Side-chain preferences of a nanobody against an actinomycete carrier domain-containing protein

The surface covered by the nanobody was a largely helical patch on a carrier domain-containing protein from Actinomycetes. It combined leucine and phenylalanine side chains with polar and charged ones, including histidine, threonine, arginine and aspartate.

Target sequence: MSDTKTTLAQLISTVTDLPPEQITDERRFDELDNWTSHTALRLFTALEDRFAIRLDLKTYFQTPTVAALADLIATARPASLPRLR

Starting nanobody (VHH): QVQLQESGGGLVQAGGSLRLSCAASGFISSINIRGWYRQAPGKEREFVAAISRPGGTVYADSVKGRFTISRDNAKNTVYLQMNSLKPEDTAVYYCAALSRFRGEEDDYWGQGTQVTVSS

Computed backbone of the complex, before any changes:
């Protein structure tokens, strides 16, 4: 099973074009190069799809760090939610 | 695959109101986020507002409390109600749709509609 933080770093890397090794747990989104409201929305849709979850958009936009987002994702994942297509 | 058409732009005096519309057609079931952006001459395009599929909304700080994004699912249309307009709101407004299906991400944009706010 893929680590949530590893998968998250890869998704953030994709929307920002930054290497995944620069996406550390303590990294603040407002300190990432290429982080804009648009890239935040692209990441939001990717997270919901990849993890098969639904997140609150306002809560997501208020989440300051990669580690905090990983925690948000972990609490949103149900044990047996059907995957979206 | 997704086509977006804006309407409702125009000239309005400061303090006035305007409602923009964005109708979507095509493969709209893949759309996860609908939003509005704007671009003033000589400036970068900036985010204004977005609405998610369940209906959650977010706004740029510069428009919070004055603008409201909403939708009519029966018409596949998203609206931007703009109240208390200021000259700095003058821009071309673009609607956007972000889709993600089977790991593939596509961004769709309208042609833009001009909003001009006179003092």
């Amino acid at each position: 099973m893929s680590d949530t933080k590893t998968t998250l770093a890869q998704l953030i890397s994709t929307v920002t074009d930054l290497p995944p090794e620069q996406i550390t747990d303590e990294r603040r989104f407002d300190e990432l190069d290429n982080w804009t409201s648009h890239t935040a929305l692209r990441l939001f849709t990717a997270l919901e799809d990849r993890f098969a979850i639904r997140l609150d958009l306002k809560t997501y936009f208020q989440t300051p760090t990669v580690a905090a987002l990983a925690d948000l994702i972990a609490t949103a994942r149900p044990a047996s939610l059907p995957r979206l297509r | 695959q997704v086509q977006l058409q804006e309407s409702g732009g125009g000239l309005v005096q400061a303090g006035g109101s305007l409602r923009l519309s964005c109708a979507a057609s095509g493969f709209i079931s893949s759309i996860n986020i609908r939003g509005w952006y704007r671009q003033a001459p000589g400036k970068e395009r900036e985010f204004v507002a977005a609405i998610s599929r369940p209906g959650g909304t977010v706004y740029a700080d510069s428009v919070k409390g004055r603008f409201t994004i909403s939708r009519d699912n029966a018409k596949n249309t998203v609206y931007l109600q703009m109240n208390s307009l200021k000259p700095e709101d003058t821009a071309v407004y673009y609607c956007a749709a972000l889709s993600r299906f089977r790991g593939e991400e596509d961004d769709y944009w309208g042609q833009g509609t001009q909003v001009t706010v006179s003092s």

Residues are numbered sequentially along each chain, without an antibody numbering scheme. In the starting complex, target H38 was surrounded by binder Y37, L98, D107 and W109, and target L41 by binder I33, F47, A50 and L98. Binder N32 lay against target T45, and binder V58 against target L57 and F61. The binder's CDR3 supplied salt bridges, from R100 to target D49 and from E105 and D107 to target R42.

Each candidate was made from, and compared with, the best design so far, termed the parent sequence. All structures were predicted, and every binding outcome was inferred from them without measurement.

1. The E105->Y mutation was predicted to leave affinity for the target about the same. In CDR3, the glutamate had both rested against target R42 and formed a salt bridge with it. Tyrosine kept only the packing, while binder I33 gained a contact with target L57. The charge pair therefore appeared dispensable, and the parent sequence was retained.

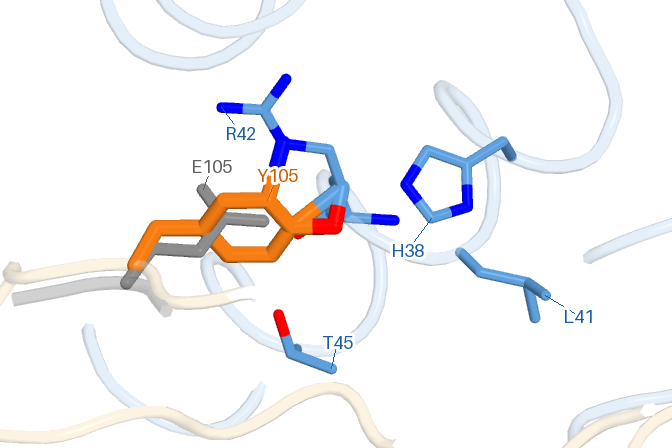
Binder E105->Y, with the old side chain in gray, the new one in orange, and target H38, L41, R42 and T45 in blue. These views use one predicted model apiece and draw its polar contacts as dashes; the text goes by what most predictions agree on, which may be fewer bonds.

2. The modeled complex suggested that R100->I, relative to the parent sequence, tightened binding. The CDR3 arginine had lain along target T45, A46 and D49, pairing with the charge of D49, whereas isoleucine touched T45 and D49 without a salt bridge. Elsewhere, binder I33 reached target L57, and binder E105 lost its salt bridge to target R42. A compact nonpolar group may suit this stretch of helix better than a flexible charged one, since exposed ion pairs compete with water. The mutation was carried forward.

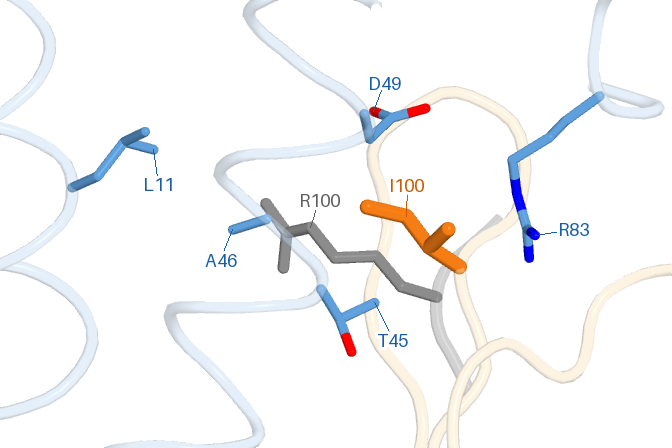
Binder R100->I with target L11, T45, A46, D49 and R83.

3. The R102->S variant's predicted binding underperformed that of the parent sequence. This CDR3 arginine had made no persistent contact, and serine added a backbone hydrogen bond with target R42. The contacts did not explain the decline, and arginine was kept.

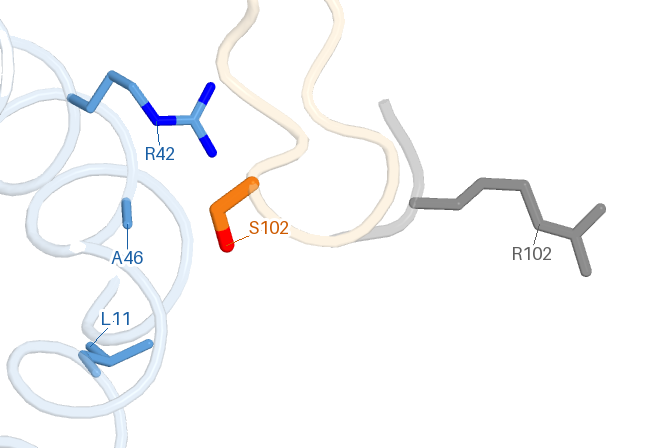
Binder R102->S with target L11, R42 and A46, the old binder superposed on the new pose.

4. The candidate combining I31->L, R53->Y, S99->D and R102->K showed poorer predicted binding. In CDR1, L31 grazed target E48 and R54, while in CDR3, D99 lost the serine's light touch on target T45. Binder positions 53 and 102 still had no stable partner. Binder E105 regained its salt bridge to target R42, but binder N32 and I33 parted from target T45 and L57, respectively. The lost packing may have mattered, although no single mutation could be blamed, and none was kept.

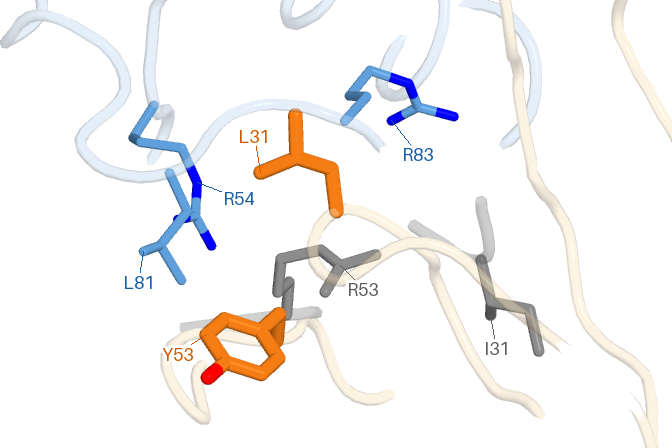
Binder I31->L and R53->Y with target R54, L81 and R83, the old binder superposed on the new pose.

5. The E105->W mutation left predicted affinity essentially unaltered. Glutamate had contacted target R42 and A46. The larger indole also reached target T14 and V15, and the new residue hydrogen-bonded to target T45 and the backbone of R42. This broader footprint brought no evident advantage, and the mutation was not adopted.

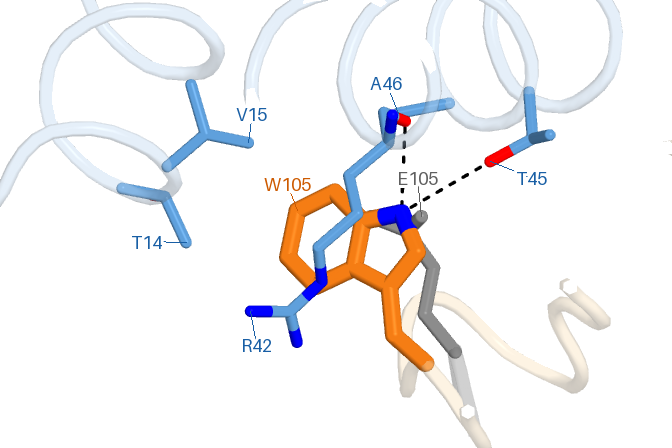
Binder E105->W with target T14, V15, R42, T45 and A46.

6. The modeled complex suggested that S30->D did not appreciably change binding. Neither residue at this CDR1 position engaged the target consistently, which may explain the tolerance for added charge. Binder S99 gained a backbone hydrogen bond with target T45, and binder F101 settled against target T14 and V15, but the parent sequence stood.

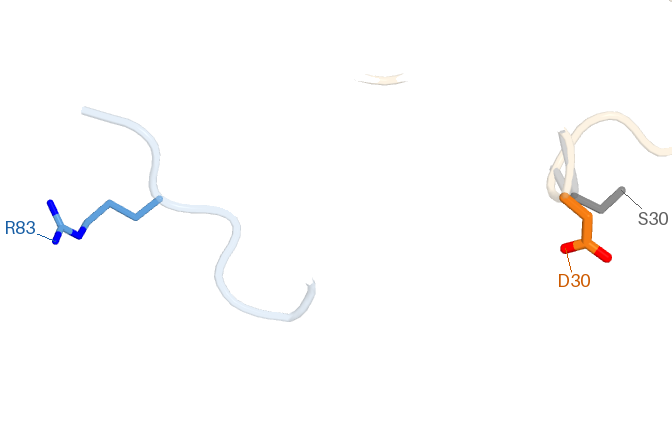
Binder S30->D with target R83.

7. The F27->W variant's computed binding paralleled that of the parent sequence. Neither aromatic side chain at this CDR1 site made a lasting target contact, so the larger ring presumably had nothing further to bury. Phenylalanine was retained.

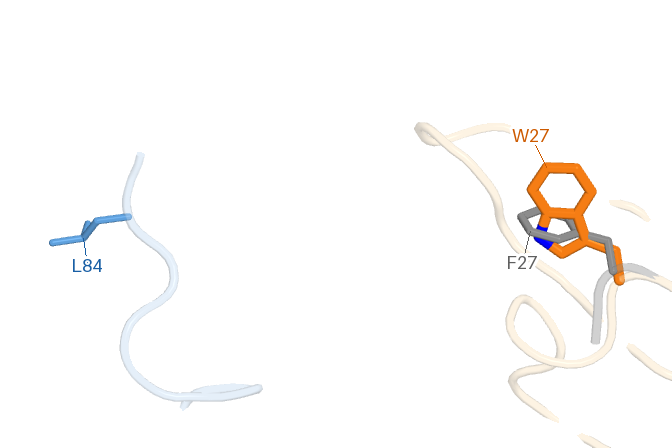
Binder F27->W with target L84.

8. The F101->V variant showed about the same predicted binding. Despite adjoining I100 in CDR3, neither phenylalanine nor valine held a stable contact with the target. The aromatic ring thus seemed unnecessary, though its removal offered no gain and was not carried forward.

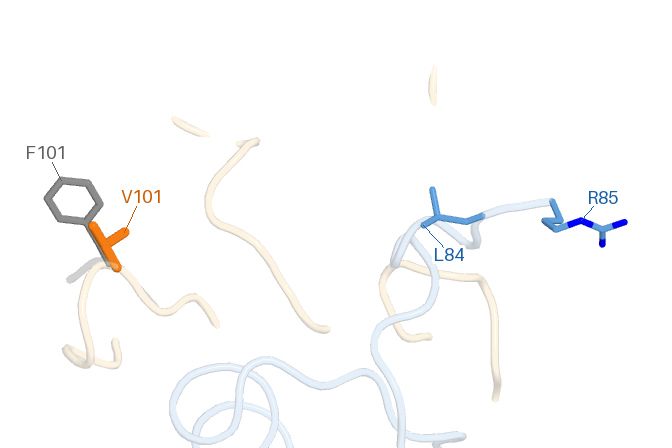
Binder F101->V with target L84 and R85.

9. Together, S29->I, S30->A, L98->V and F101->W roughly preserved predicted affinity. Of these binder positions, only 98 in CDR3 engaged the target, where the shorter valine kept target R42, gave up H38 and L41, and acquired T45. Framework F47 shifted from target L41 to F61, and binder E105 gained a salt bridge to target R42 and contact with T45. Gains may have offset losses, and the parent sequence remained in place.

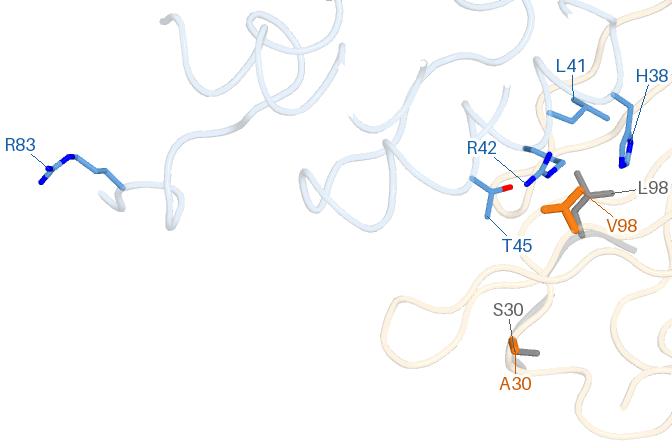
Binder L98->V and S30->A with target H38, L41, R42, T45 and R83.

10. Modeling suggested that P54->Y, L98->G, R102->W and E105->D together greatly loosened binding. In the parent sequence, binder P54 had touched target R54, binder L98 had covered target H38, L41 and R42, and binder E105 had met target R42 and A46. The candidate could not be placed reliably on the target, so its contacts could not be read. Removing the side chain at position 98 was a plausible cause, but was not tested alone. The set was discarded.

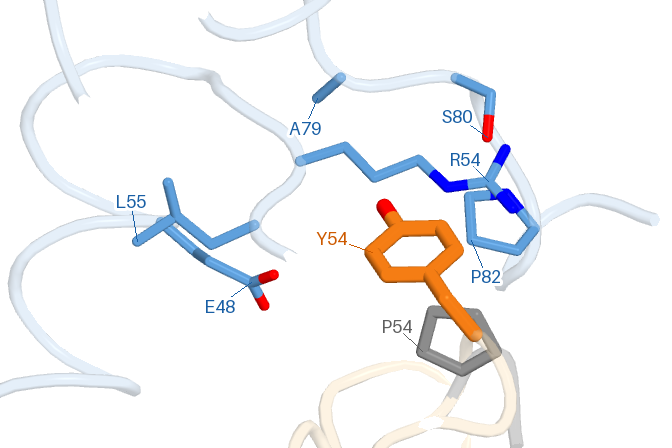
Binder P54->Y with target E48, R54, L55, A79, S80 and P82.

11. The S52->N variant's predicted binding outperformed that of the parent sequence. Both residues at this CDR2 position lay against target L57, while binder I33 lost its own contact with that leucine. The larger amide may have fitted the space more closely, but the contacts offered no clear explanation. This candidate became the parent sequence.

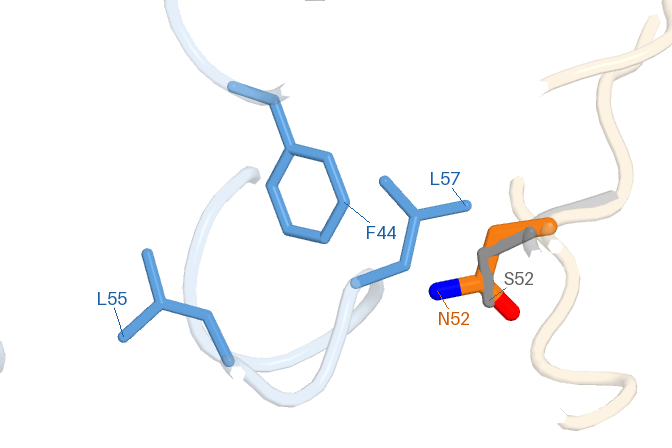
Binder S52->N with target F44, L55 and L57.

12. The G56->Y variant showed far poorer predicted binding. The CDR2 glycine had only brushed target L57, whereas tyrosine rested on target D56. Binder P54 gained contact with target R54, and binder V58 lost target K58. Glycine permits close approach and unusual backbone angles, so the bulky ring may have disturbed the seating of the loop. Glycine was kept.

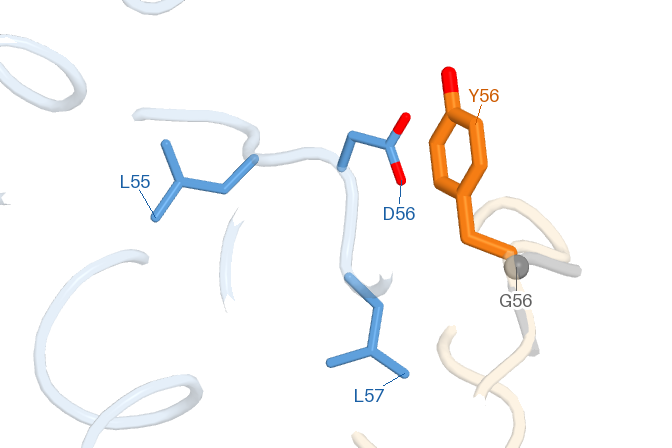
Binder G56->Y with target L55, D56 and L57.

13. The combination of N52->T, I100->V, G103->I and E105->D severely compromised predicted affinity. Binder T52 kept target L57 and added F44, binder V100 kept target T45 and D49, and the faint contact of binder position 103 moved from target D49 to R42. The shorter D105 lost the glutamate's salt bridge to target R42 and its contact with A46, while binder V58 lost target K58. Insufficient reach at position 105 may have contributed, but its effect could not be separated from the others. None was retained.

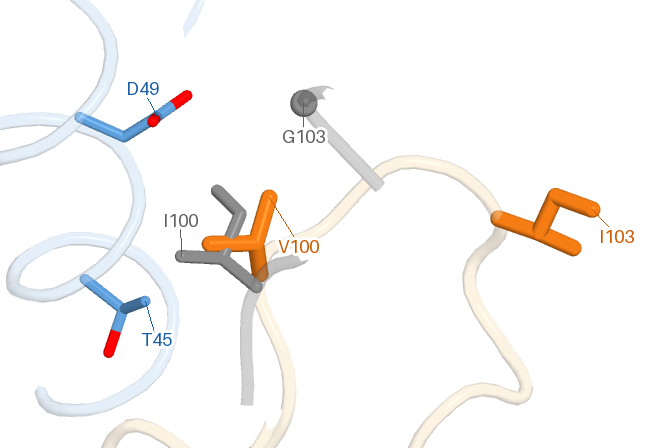
Binder I100->V and G103->I with target T45 and D49.

14. The modeled complex suggested that I33->L loosened binding relative to the parent sequence. The CDR1 isoleucine had sat against target L41 and F44. Leucine kept L41 but exchanged F44 for L57, and binder V58 lost target K58. Because the two side chains are isomers, the result pointed to branching and shape as important on this hydrophobic patch. Isoleucine stayed.

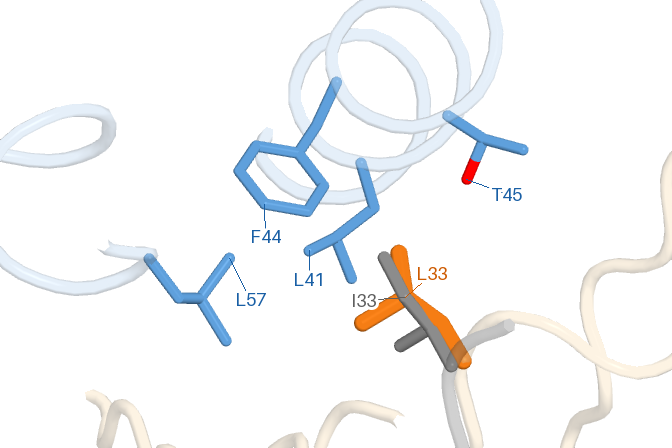
Binder I33->L with target L41, F44, T45 and L57.

15. The I100->E variant's computed binding fell short of that of the parent sequence. Glutamate lost the contact with target T45 and placed its carboxylate near that of target D49, while binder V58 again lost target K58. Charge repulsion and reduced nonpolar packing were likely causes, in keeping with the advantage of isoleucine over arginine here. The mutation was rejected.

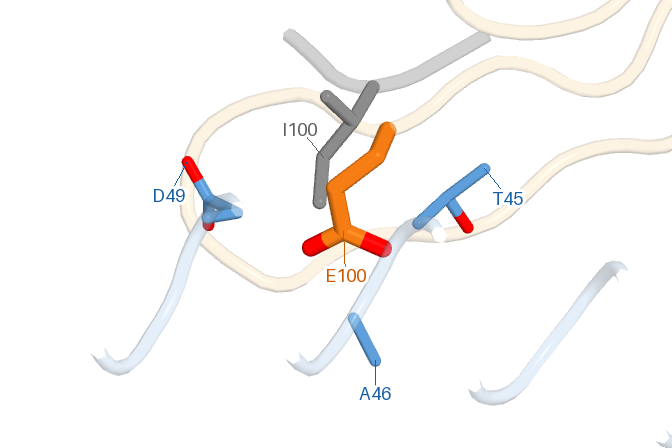
Binder I100->E with target T45, A46 and D49.

16. The V58->L variant showed essentially unchanged binding in the prediction. At this CDR2 site, leucine preserved the valine's contacts with target L57 and F61 but not K58, and binder A50 lost target L41. Either aliphatic residue seemed adequate, and loss of the K58 contact alone was thus unlikely to explain the earlier declines. Valine was retained.

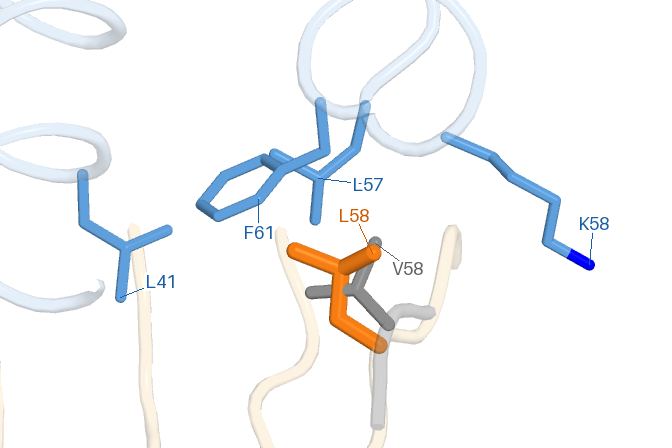
Binder V58->L with target L41, L57, K58 and F61.

17. Together, P54->R, I100->L, F101->I and E105->I boosted predicted affinity. Where the CDR2 proline had lacked a persistent contact, the new arginine formed a salt bridge with target E48 and a hydrogen bond to the backbone of target L55. It also lay against target R54, despite their like charges. In CDR3, L100 kept target T45 and D49, I101 remained unengaged, and I105 replaced the salt bridge with packing across target R42, T45 and A46. Binder V58 lost target K58. The new polar bonds and nonpolar packing may both have helped, but neither was isolated. All four mutations were kept.

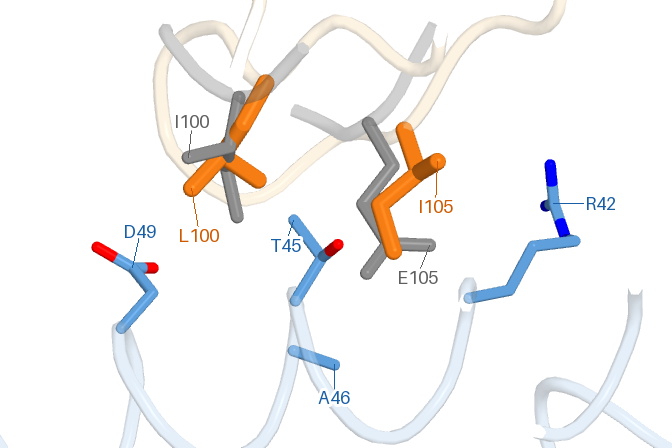
Binder E105->I and I100->L with target R42, T45, A46 and D49.

Candidate 17 was the best design overall, with a confidently modeled interface and far better predicted binding than the starting nanobody. It differed from the start by S52->N, P54->R, R100->L, F101->I and E105->I.

Final sequence: QVQLQESGGGLVQAGGSLRLSCAASGFISSINIRGWYRQAPGKEREFVAAINRRGGTVYADSVKGRFTISRDNAKNTVYLQMNSLKPEDTAVYYCAALSLIRGEIDDYWGQGTQVTVSS

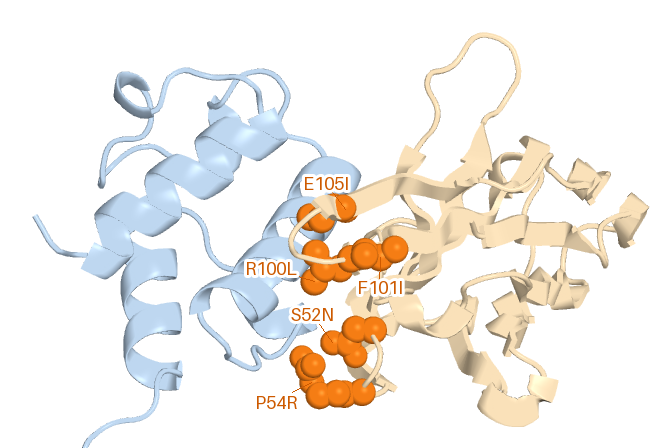
The whole final complex, with the target in pale blue, the binder in pale orange, and side chains that differ from the start as orange spheres.

Overall, the predictions favored a binder that enclosed target H38 and L41 with Y37, F47, A50, L98 and W109, while binder D107 made polar bonds to target H38 and R42. Of these binder residues, only L98 was varied, so the roles of the others rested on contacts alone. Around this core, the models preferred isoleucine to leucine at binder position 33, against target L41 and F44, and asparagine to serine at 52, against target L57. Valine or leucine served at 58. Position 100 favored an aliphatic residue over target T45 and D49, either isoleucine or, in the final combination, leucine. Position 105 tolerated large uncharged residues that still reached target R42, and isoleucine there and arginine at binder position 54 were favored as part of a set.

The predictions argued against arginine or glutamate at binder position 100, tyrosine in place of G56, and serine in place of R102. Glycine at 98 and aspartate at 105 appeared only in combinations predicted to bind far more weakly, and so warranted caution. Substitutions at binder positions 27, 30 and 101 made little difference on their own. On this surface, side-chain shape and placement appeared to guide predicted binding more than the accumulation of contacts or salt bridges.